# Designing an antibody Fv against HisH

The starting design is an antibody Fv set against HisH, a subunit of imidazole glycerol phosphate synthase from Pseudomonadota. Nothing here has been made or tested, so all structures and binding effects are predictions.

Target sequence: MNIGVLNYGMGNIKSVLNAIDAVGYDAHVVAAAEQLAELTHLIIPGVGAFGNAMANLASAALLEAIHDHVQQGRPLMGVCLGMQLLATQGEEGGVNAGLDLIPGVVRHLEVDAPVPHVGWNALIHHQEHPIFQGVKKHVDFYFVHSYYFAAQDRRHVIAETEYGASFPVVVGRDNIVGVQFHPEKSQDNGLKILENFCEWDGRC

Starting design: VH: EVQLVQSGAEVKKPGESLKISCKASGYDFFVHFMGWVRQMPGKGLEWMGIIGPANLKTRYSPSFQGQVTISADKSISTAYLQWSSLKASDTAMYYCARQDEFNFSFAYWGQGTLVTVSS VL: DIQMTQSPSSLSASVGDRVTITCQASQDVLNDLNWYQQKPGKAPKLLIYDTDDLATGVPSRFSGSGSGTDFTLTISSLQPEDIATYYCQQEKSGPYFTFGQGTKVEIK

In silico complex, binder last:
Amino acid sequence: MNIGVLNYGMGNIKSVLNAIDAVGYDAHVVAAAEQLAELTHLIIPGVGAFGNAMANLASAALLEAIHDHVQQGRPLMGVCLGMQLLATQGEEGGVNAGLDLIPGVVRHLEVDAPVPHVGWNALIHHQEHPIFQGVKKHVDFYFVHSYYFAAQDRRHVIAETEYGASFPVVVGRDNIVGVQFHPEKSQDNGLKILENFCEWDGRC
Amino acid sequence: EVQLVQSGAEVKKPGESLKISCKASGYDFFVHFMGWVRQMPGKGLEWMGIIGPANLKTRYSPSFQGQVTISADKSISTAYLQWSSLKASDTAMYYCARQDEFNFSFAYWGQGTLVTVSS
Amino acid sequence: DIQMTQSPSSLSASVGDRVTITCQASQDVLNDLNWYQQKPGKAPKLLIYDTDDLATGVPSRFSGSGSGTDFTLTISSLQPEDIATYYCQQEKSGPYFTFGQGTKVEIK
Repeated sequence: MNIGVLNYGMGNIKSVLNAIDAVGYDAHVVAAAEQLAELTHLIIPGVGAFGNAMANLASAALLEAIHDHVQQGRPLMGVCLGMQLLATQGEEGGVNAGLDLIPGVVRHLEVDAPVPHVGWNALIHHQEHPIFQGVKKHVDFYFVHSYYFAAQDRRHVIAETEYGASFPVVVGRDNIVGVQFHPEKSQDNGLKILENFCEWDGRC
Repeated sequence: EVQLVQSGAEVKKPGESLKISCKASGYDFFVHFMGWVRQMPGKGLEWMGIIGPANLKTRYSPSFQGQVTISADKSISTAYLQWSSLKASDTAMYYCARQDEFNFSFAYWGQGTLVTVSS
Repeated sequence: DIQMTQSPSSLSASVGDRVTITCQASQDVLNDLNWYQQKPGKAPKLLIYDTDDLATGVPSRFSGSGSGTDFTLTISSLQPEDIATYYCQQEKSGPYFTFGQGTKVEIK
């Protein structure tokens, strides 16, 4: 088993690595295309702007390696910014093409509540998924974001949350899953999400 | 220039109500958590509870649940700590402190409000 | 429910000594551990966040280390202005935070 956490200059590496270690798995930092080819599991973390992230991925020549990982049926998880990058495009910092792994557009939250969405909040589950094995339905996860993944196809929406309106916060397709919350900051339930991902073979 | 300015010292009797305040300035009140910390005379720090930035939801330490009320007035960037019926054991220094939304550290503290409750 | 236990409760040391203070969590808190200094009559001051990151303006003689359940605050060369009580605080169980009971540091 070879679990990689992608360093593409958008941070949130140390917390994710520590969380994976705490659940009994070894993960390491990867930053080059040849390192991705050896992985069984890929995690794309990060905080910050969608456009900067995509520019960094392109300048590091990582786009094809990420797509190859997915095409070989190997599990991929996007966390916070990393979830958003799974989209067709994003509107933060101008309109930028995303990884185009799950059809959708990343848009600014336009809700009857203050933005950014900061705090602990529960999920509204629409579908089962292996990452939720052994996780109770009404537990809280930690959110801090101003943009959300407007999924084109509702079949890719695994869970939503309520914050002035309902919007997707867990998306998935085949061997790809993305979470808007920070599992590494969401106590034992967040750690269980990461453990389940490490144990997932990419099949639903 | 983040500043947290607390209301002045209070001398009260058991059974009386009290509301102390913490006025925030130099930052966006809607983006950061506010916590309350008790320090009994000669004792350590005790986290009492937190109020969320946007929705003003509160969470309390189990030791303080039902004992105090944390609230805020967004229009004047002020958080409050309130007792409906004080006890002598409430004699302490009370601090407000702004908590970081990523690491939850208390980087900014009020000057403290000394509350003395005696017969 | 995460209890934080500091050791020792108090200590005396000479100027220039290396001082270590330990903090033990009742459960794994990952790297989610902060340290504070409180001088007599003053509000607490943040020293270290996320185990080993120095807060702005904190002298480099202060350092933090550890992970999981066992953490250490180190003062590499004790100075007279370091007379204070030091507290650890876990942030892993947010919103339910807890402080250690404190360690008082004095000069011999």

Residues are numbered sequentially along each chain, without a standard antibody scheme. Heavy-chain Phe33, Phe102 and Phe104 cover the target's strand residues Val118, Trp120, Tyr142 and Val144, while heavy-chain Arg59 pairs with target Asp140. Light-chain Leu30 rests on the target's helical Ala22 and Leu191, and charged light-chain residues form salt bridges with target Lys14, Lys185 and Asp188.

Each variant is built on, and compared with, the best design so far, called the working design.

## 1. Heavy-chain K57D

When K57D is introduced into CDR-H2, the predicted complex is much tighter. Neither Lys57 nor Asp57 has a stable contact with the target, and heavy-chain Ala54 loses its packing on target Pro114, so the contacts do not explain the gain. Reversing the charge may improve longer-range electrostatics or shift the loop. K57D enters the working design.

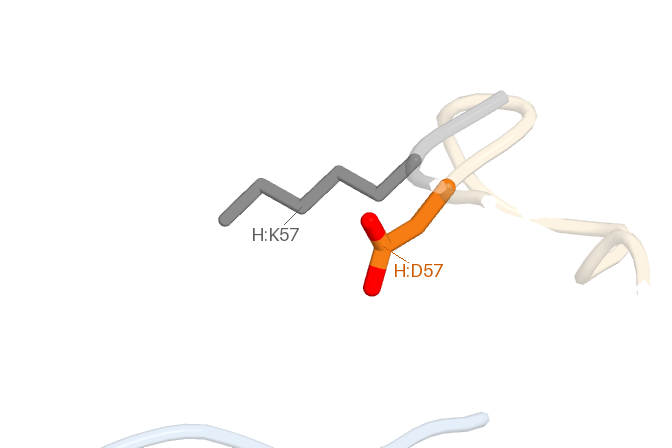
Heavy-chain K57D, with the old side chain gray and the new one orange; target residues, blue in the close-ups, are too distant to appear here. Each close-up shows one of several predicted models, with close polar atoms joined by dashes; the text counts only contacts that most of the models share.

## 2. Light-chain P95T

For the P95T variant, we'd expect weaker binding than the working design's. Pro95 in CDR-L3 lies against target Trp120, whereas threonine only grazes target Gln187. Heavy-chain Arg59 picks up contact with Trp120, but light-chain Gly94 loses its backbone hydrogen bond to Gln187. Proline's ring probably provides both a packing surface and a brace for the loop, and it stays.

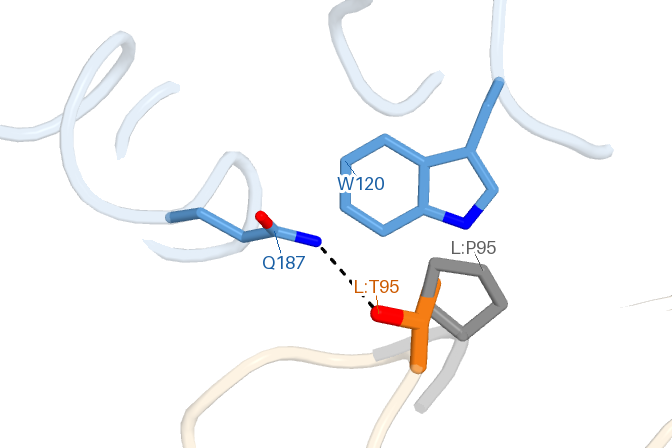
Light-chain P95T with target Trp120 and Gln187.

## 3. Light-chain N31E

The N31E variant, modelled with the target, appears to be a weaker binder. Asn31 in CDR-L1 touches and hydrogen-bonds to target Asn18. Glutamate does the same and adds a salt bridge to target Lys14, but light-chain Asp50 loses its backbone hydrogen bond to that lysine. Light-chain Asp52 and Asp53 already pair with Lys14, so another acid may simply crowd the site with negative charge. Asn31 is retained.

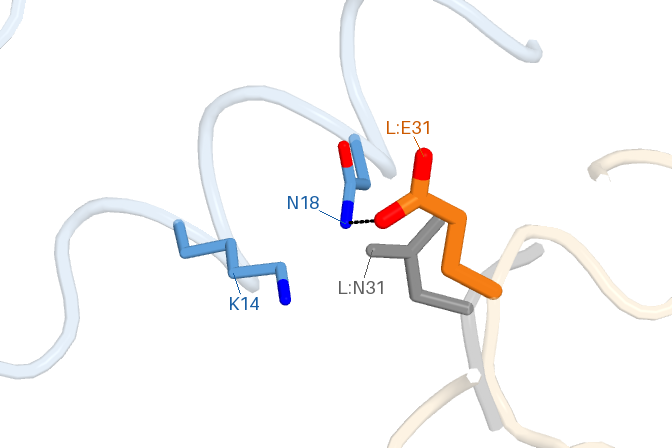
Light-chain N31E with target Lys14 and Asn18.

## 4. Heavy-chain E101I

Against the working design, the E101I variant is predicted to bind about equally well. Glu101 in CDR-H3 makes a backbone hydrogen bond with target Tyr142. Isoleucine preserves it and adds hydrophobic contact with target Val118 and Val144. The shared bond may matter more than the side chain here, and the substitution is not adopted.

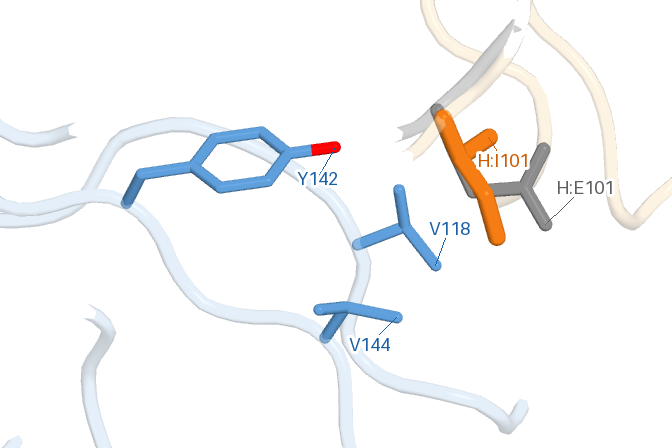
Heavy-chain E101I with target Val118, Tyr142 and Val144.

## 5. Heavy-chain P53R

P53R is expected to weaken binding sharply. Proline and arginine at this CDR-H2 position both touch target Val118, and heavy-chain Ala54 even regains target Pro114, so no lost contact accounts for the drop. One possibility is the cost of burying a positive charge beside a nonpolar strand residue. The working design keeps Pro53.

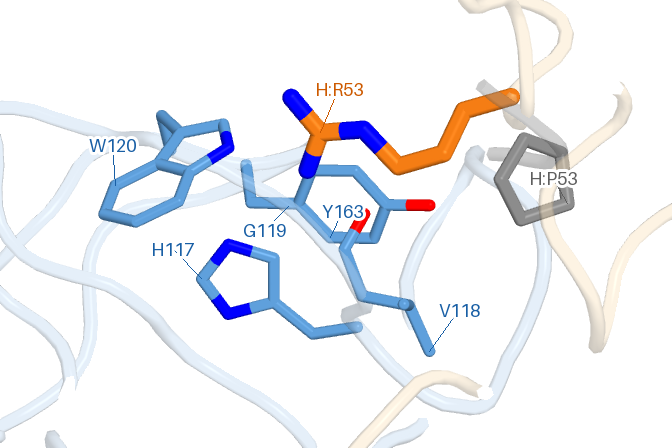
Heavy-chain P53R with target His117, Val118, Gly119, Trp120 and Tyr163.

## 6. Light-chain G94A

With G94A in CDR-L3, the modelled complex is about as tight as before. The backbone hydrogen bond to target Gln187 survives, and alanine adds contact with target Trp120. There seems to be room for a methyl group but little to gain from it, so Gly94 remains.

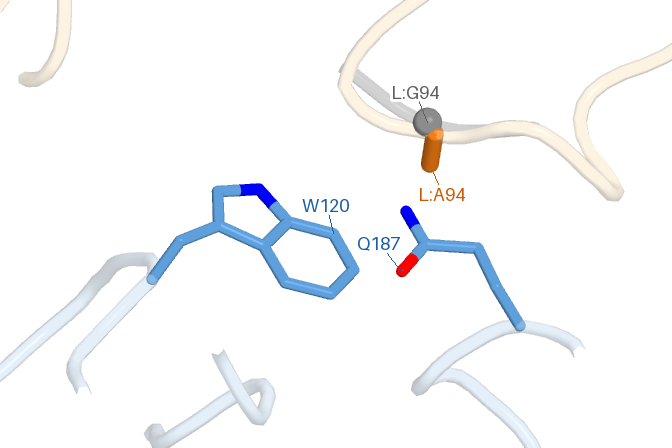
Light-chain G94A with target Trp120 and Gln187.

## 7. Heavy-chain P53W

We'd expect the P53W variant to bind on par with the working design. Tryptophan gives up proline's contact with target Val118 and finds no lasting partner. That contact therefore looks dispensable, and arginine's penalty more likely reflects its charge or placement than size alone. P53W is not carried forward.

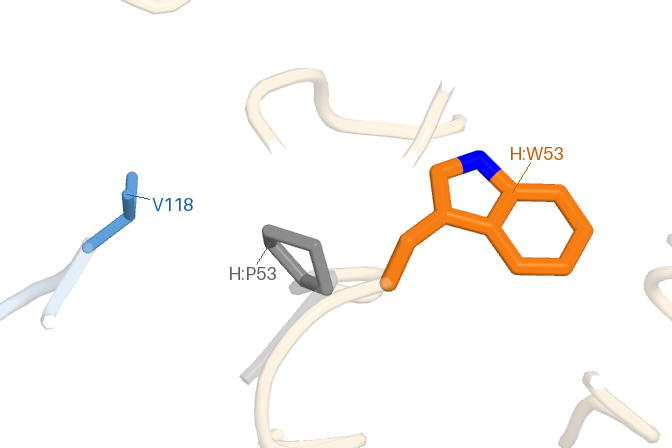
Heavy-chain P53W with target Val118.

## 8. Light-chain K92F

In the modelled complex, the K92F variant looks like a stronger binder. Lys92 in CDR-L3 forms a salt bridge with target Asp188, which phenylalanine trades for packing against target Gln187 and Leu191. Light-chain Gly94 also gains a backbone hydrogen bond to target Trp120, and heavy-chain Ala54 touches target Pro114 again. Covering the helical leucine with a ring plausibly outweighs an ion pair that competes with water. K92F joins K57D in the working design.

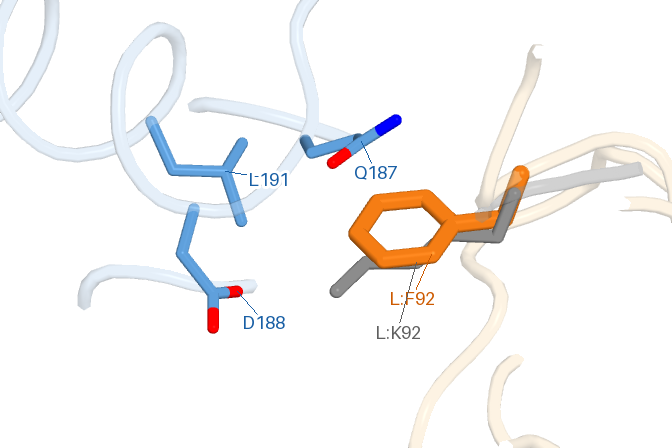
Light-chain K92F with target Gln187, Asp188 and Leu191.

## 9. Heavy-chain F33V

Compared with the working design, the F33V variant is predicted to be by far the weaker binder. Phe33 in CDR-H1 spans target Val118, Trp120 and Tyr142, and valine holds none of them. Heavy-chain Phe102 also loses its backbone hydrogen bond to target Lys185, although heavy-chain Phe104 now touches that residue. Valine is hydrophobic but apparently too short to fill this aromatic patch. Phe33 stays.

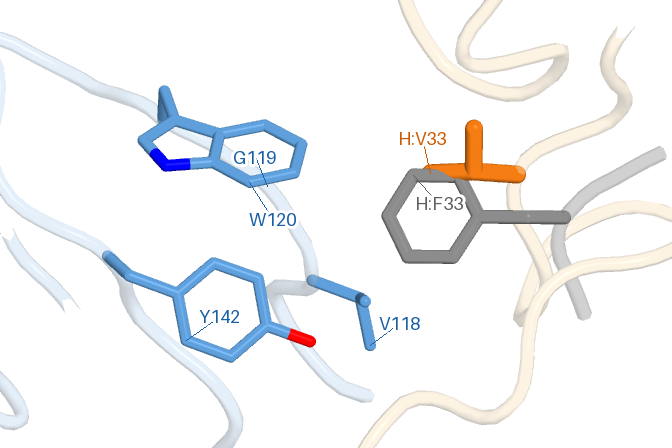
Heavy-chain F33V with target Val118, Gly119, Trp120 and Tyr142.

## 10. Light-chain E91T

E91T is expected to improve binding. Glu91 in CDR-L3 forms a salt bridge with target Lys185, while threonine has no persistent target contact, and light-chain Asp32 loses its bridge to the same lysine. These losses offer no direct explanation. Perhaps holding two acids close together, partly shielded from water, costs more than the bridges repay. The working design takes on E91T.

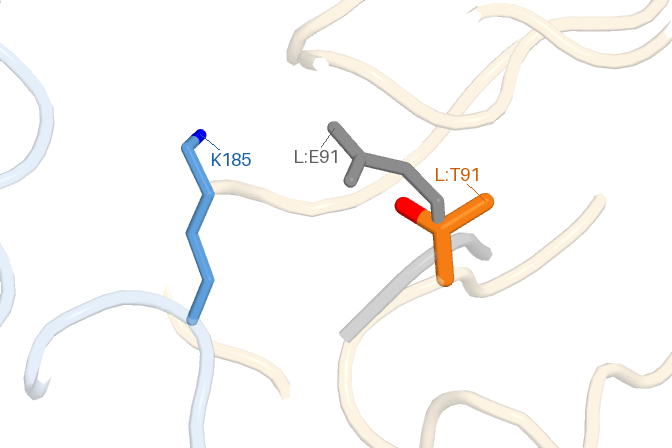
Light-chain E91T with target Lys185.

## 11. Heavy-chain A54I

When A54I is introduced, the computed complex is weaker. In the current working design, Ala54 of CDR-H2 sits against target Tyr163. Isoleucine keeps that contact and reaches target His117 and Val118, while heavy-chain Phe102 gains target Val47. The added contacts leave the decline unexplained, though a branched side chain may strain a close fit. Ala54 is kept.

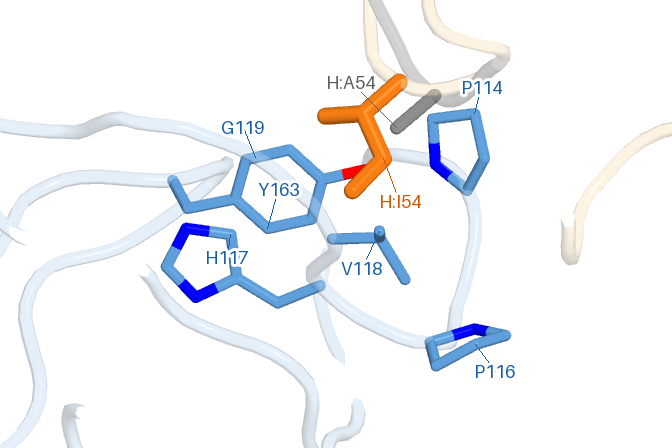
Heavy-chain A54I with target Pro114, Pro116, His117, Val118, Gly119 and Tyr163.

## 12. Heavy-chain E101I

For E101I, now in a design that also carries K92F and E91T, we'd expect binding level with the working design's. Isoleucine again keeps the backbone bond to target Tyr142 and adds target Val118 and Val144, though heavy-chain Val31 now loses contact with target Pro116. The extra packing brings no net benefit in either background, and Glu101 remains.

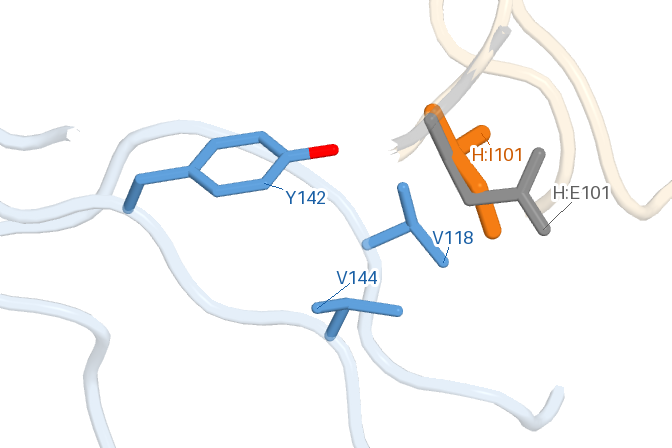
Heavy-chain E101I in the updated design, with target Val118, Tyr142 and Val144.

## 13. Light-chain A55H

The A55H variant, modelled in complex, seems no different as a binder. Neither alanine nor histidine at this CDR-L2 position engages the target consistently, which suggests that it lies outside the binding surface. The working design is unchanged.

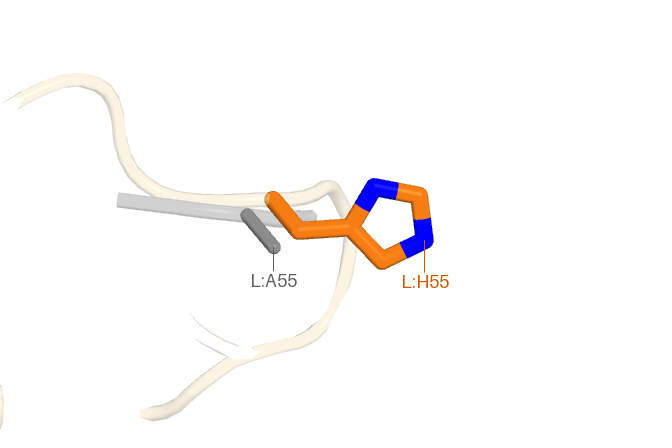
Light-chain A55H, with no target residue near enough to draw.

## 14. Light-chain P95I

Versus the working design, the P95I variant is predicted to be the weaker binder. Where proline rests on target Trp120, isoleucine only brushes it and Gln187. Heavy-chain Phe33 loses target Trp120 and Tyr142, and heavy-chain Pro53 loses target Val118. In exchange, heavy-chain Phe104 touches target Lys185 and light-chain Ser93 gains a backbone hydrogen bond to Gln187. With both polar and nonpolar replacements faring worse, proline's shape is probably what counts, and Pro95 stays.

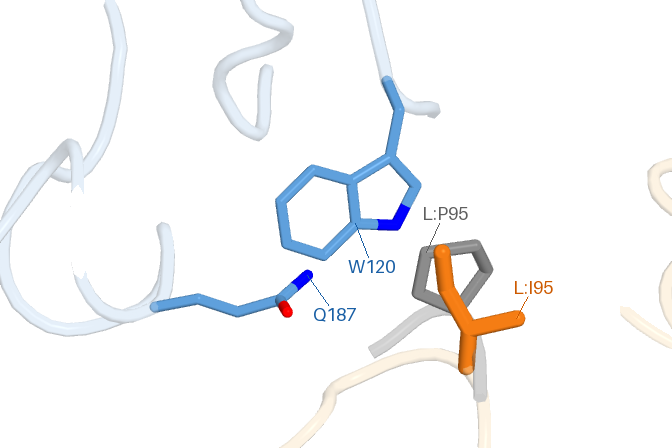
Light-chain P95I with target Trp120 and Gln187.

## 15. Light-chain T51A

T51A is expected to leave binding much as it is. Neither residue at this CDR-L2 position keeps contact with the target, and a new contact between light-chain Leu30 and target Asn18 makes no evident difference. The substitution is not adopted.

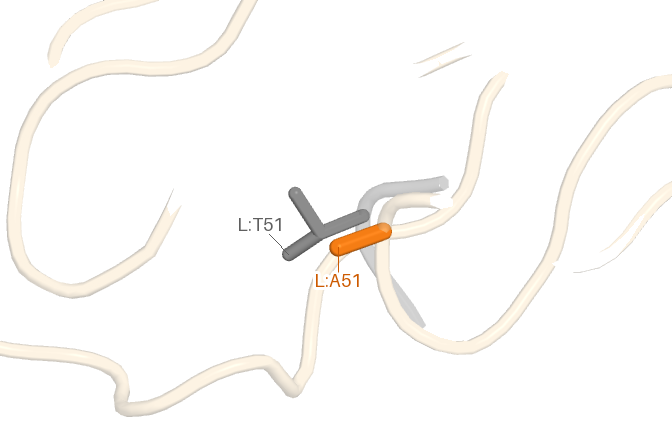
Light-chain T51A, with no target residue within drawing range.

## The final design

The best design combines heavy-chain K57D with light-chain E91T and K92F. It is predicted to bind far better than the start, and its interface is modelled with confidence.

Final design: VH: EVQLVQSGAEVKKPGESLKISCKASGYDFFVHFMGWVRQMPGKGLEWMGIIGPANLDTRYSPSFQGQVTISADKSISTAYLQWSSLKASDTAMYYCARQDEFNFSFAYWGQGTLVTVSS VL: DIQMTQSPSSLSASVGDRVTITCQASQDVLNDLNWYQQKPGKAPKLLIYDTDDLATGVPSRFSGSGSGTDFTLTISSLQPEDIATYYCQQTFSGPYFTFGQGTKVEIK

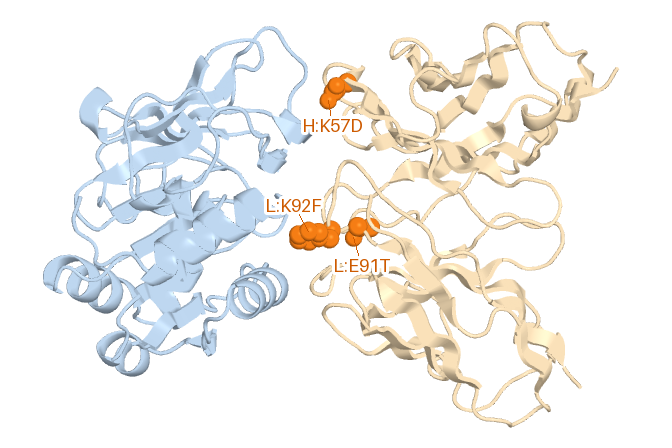
The whole final complex, with the target pale blue, the Fv pale orange and side chains that differ from the start as orange spheres.

## What HisH wants from a binder

The predictions favor aromatic cover for the target's strand patch of Val118, Trp120, Tyr142 and Val144. Heavy-chain Phe33 appears central, accompanied by heavy-chain Phe102 and Phe104, which are not varied here. Light-chain 95 does best as proline against target Trp120, and light-chain 92 prefers phenylalanine on target Gln187 and Leu191 to lysine paired with Asp188. Backbone hydrogen bonds at heavy-chain 101 and light-chain 94 persist through the side-chain changes tried.

Charge needs selective placement. The favored design retains salt bridges from heavy-chain Arg59 to target Asp140 and from light-chain Asp52 and Asp53 to target Lys14. It has aspartate at heavy-chain 57, but neutral asparagine at light-chain 31 and threonine at light-chain 91.

The models argue against shrinking heavy-chain Phe33, replacing light-chain Pro95, putting arginine at heavy-chain 53 or isoleucine at heavy-chain 54, and adding another acid beside target Lys14. On this surface, an extra contact or salt bridge does not by itself imply tighter predicted binding.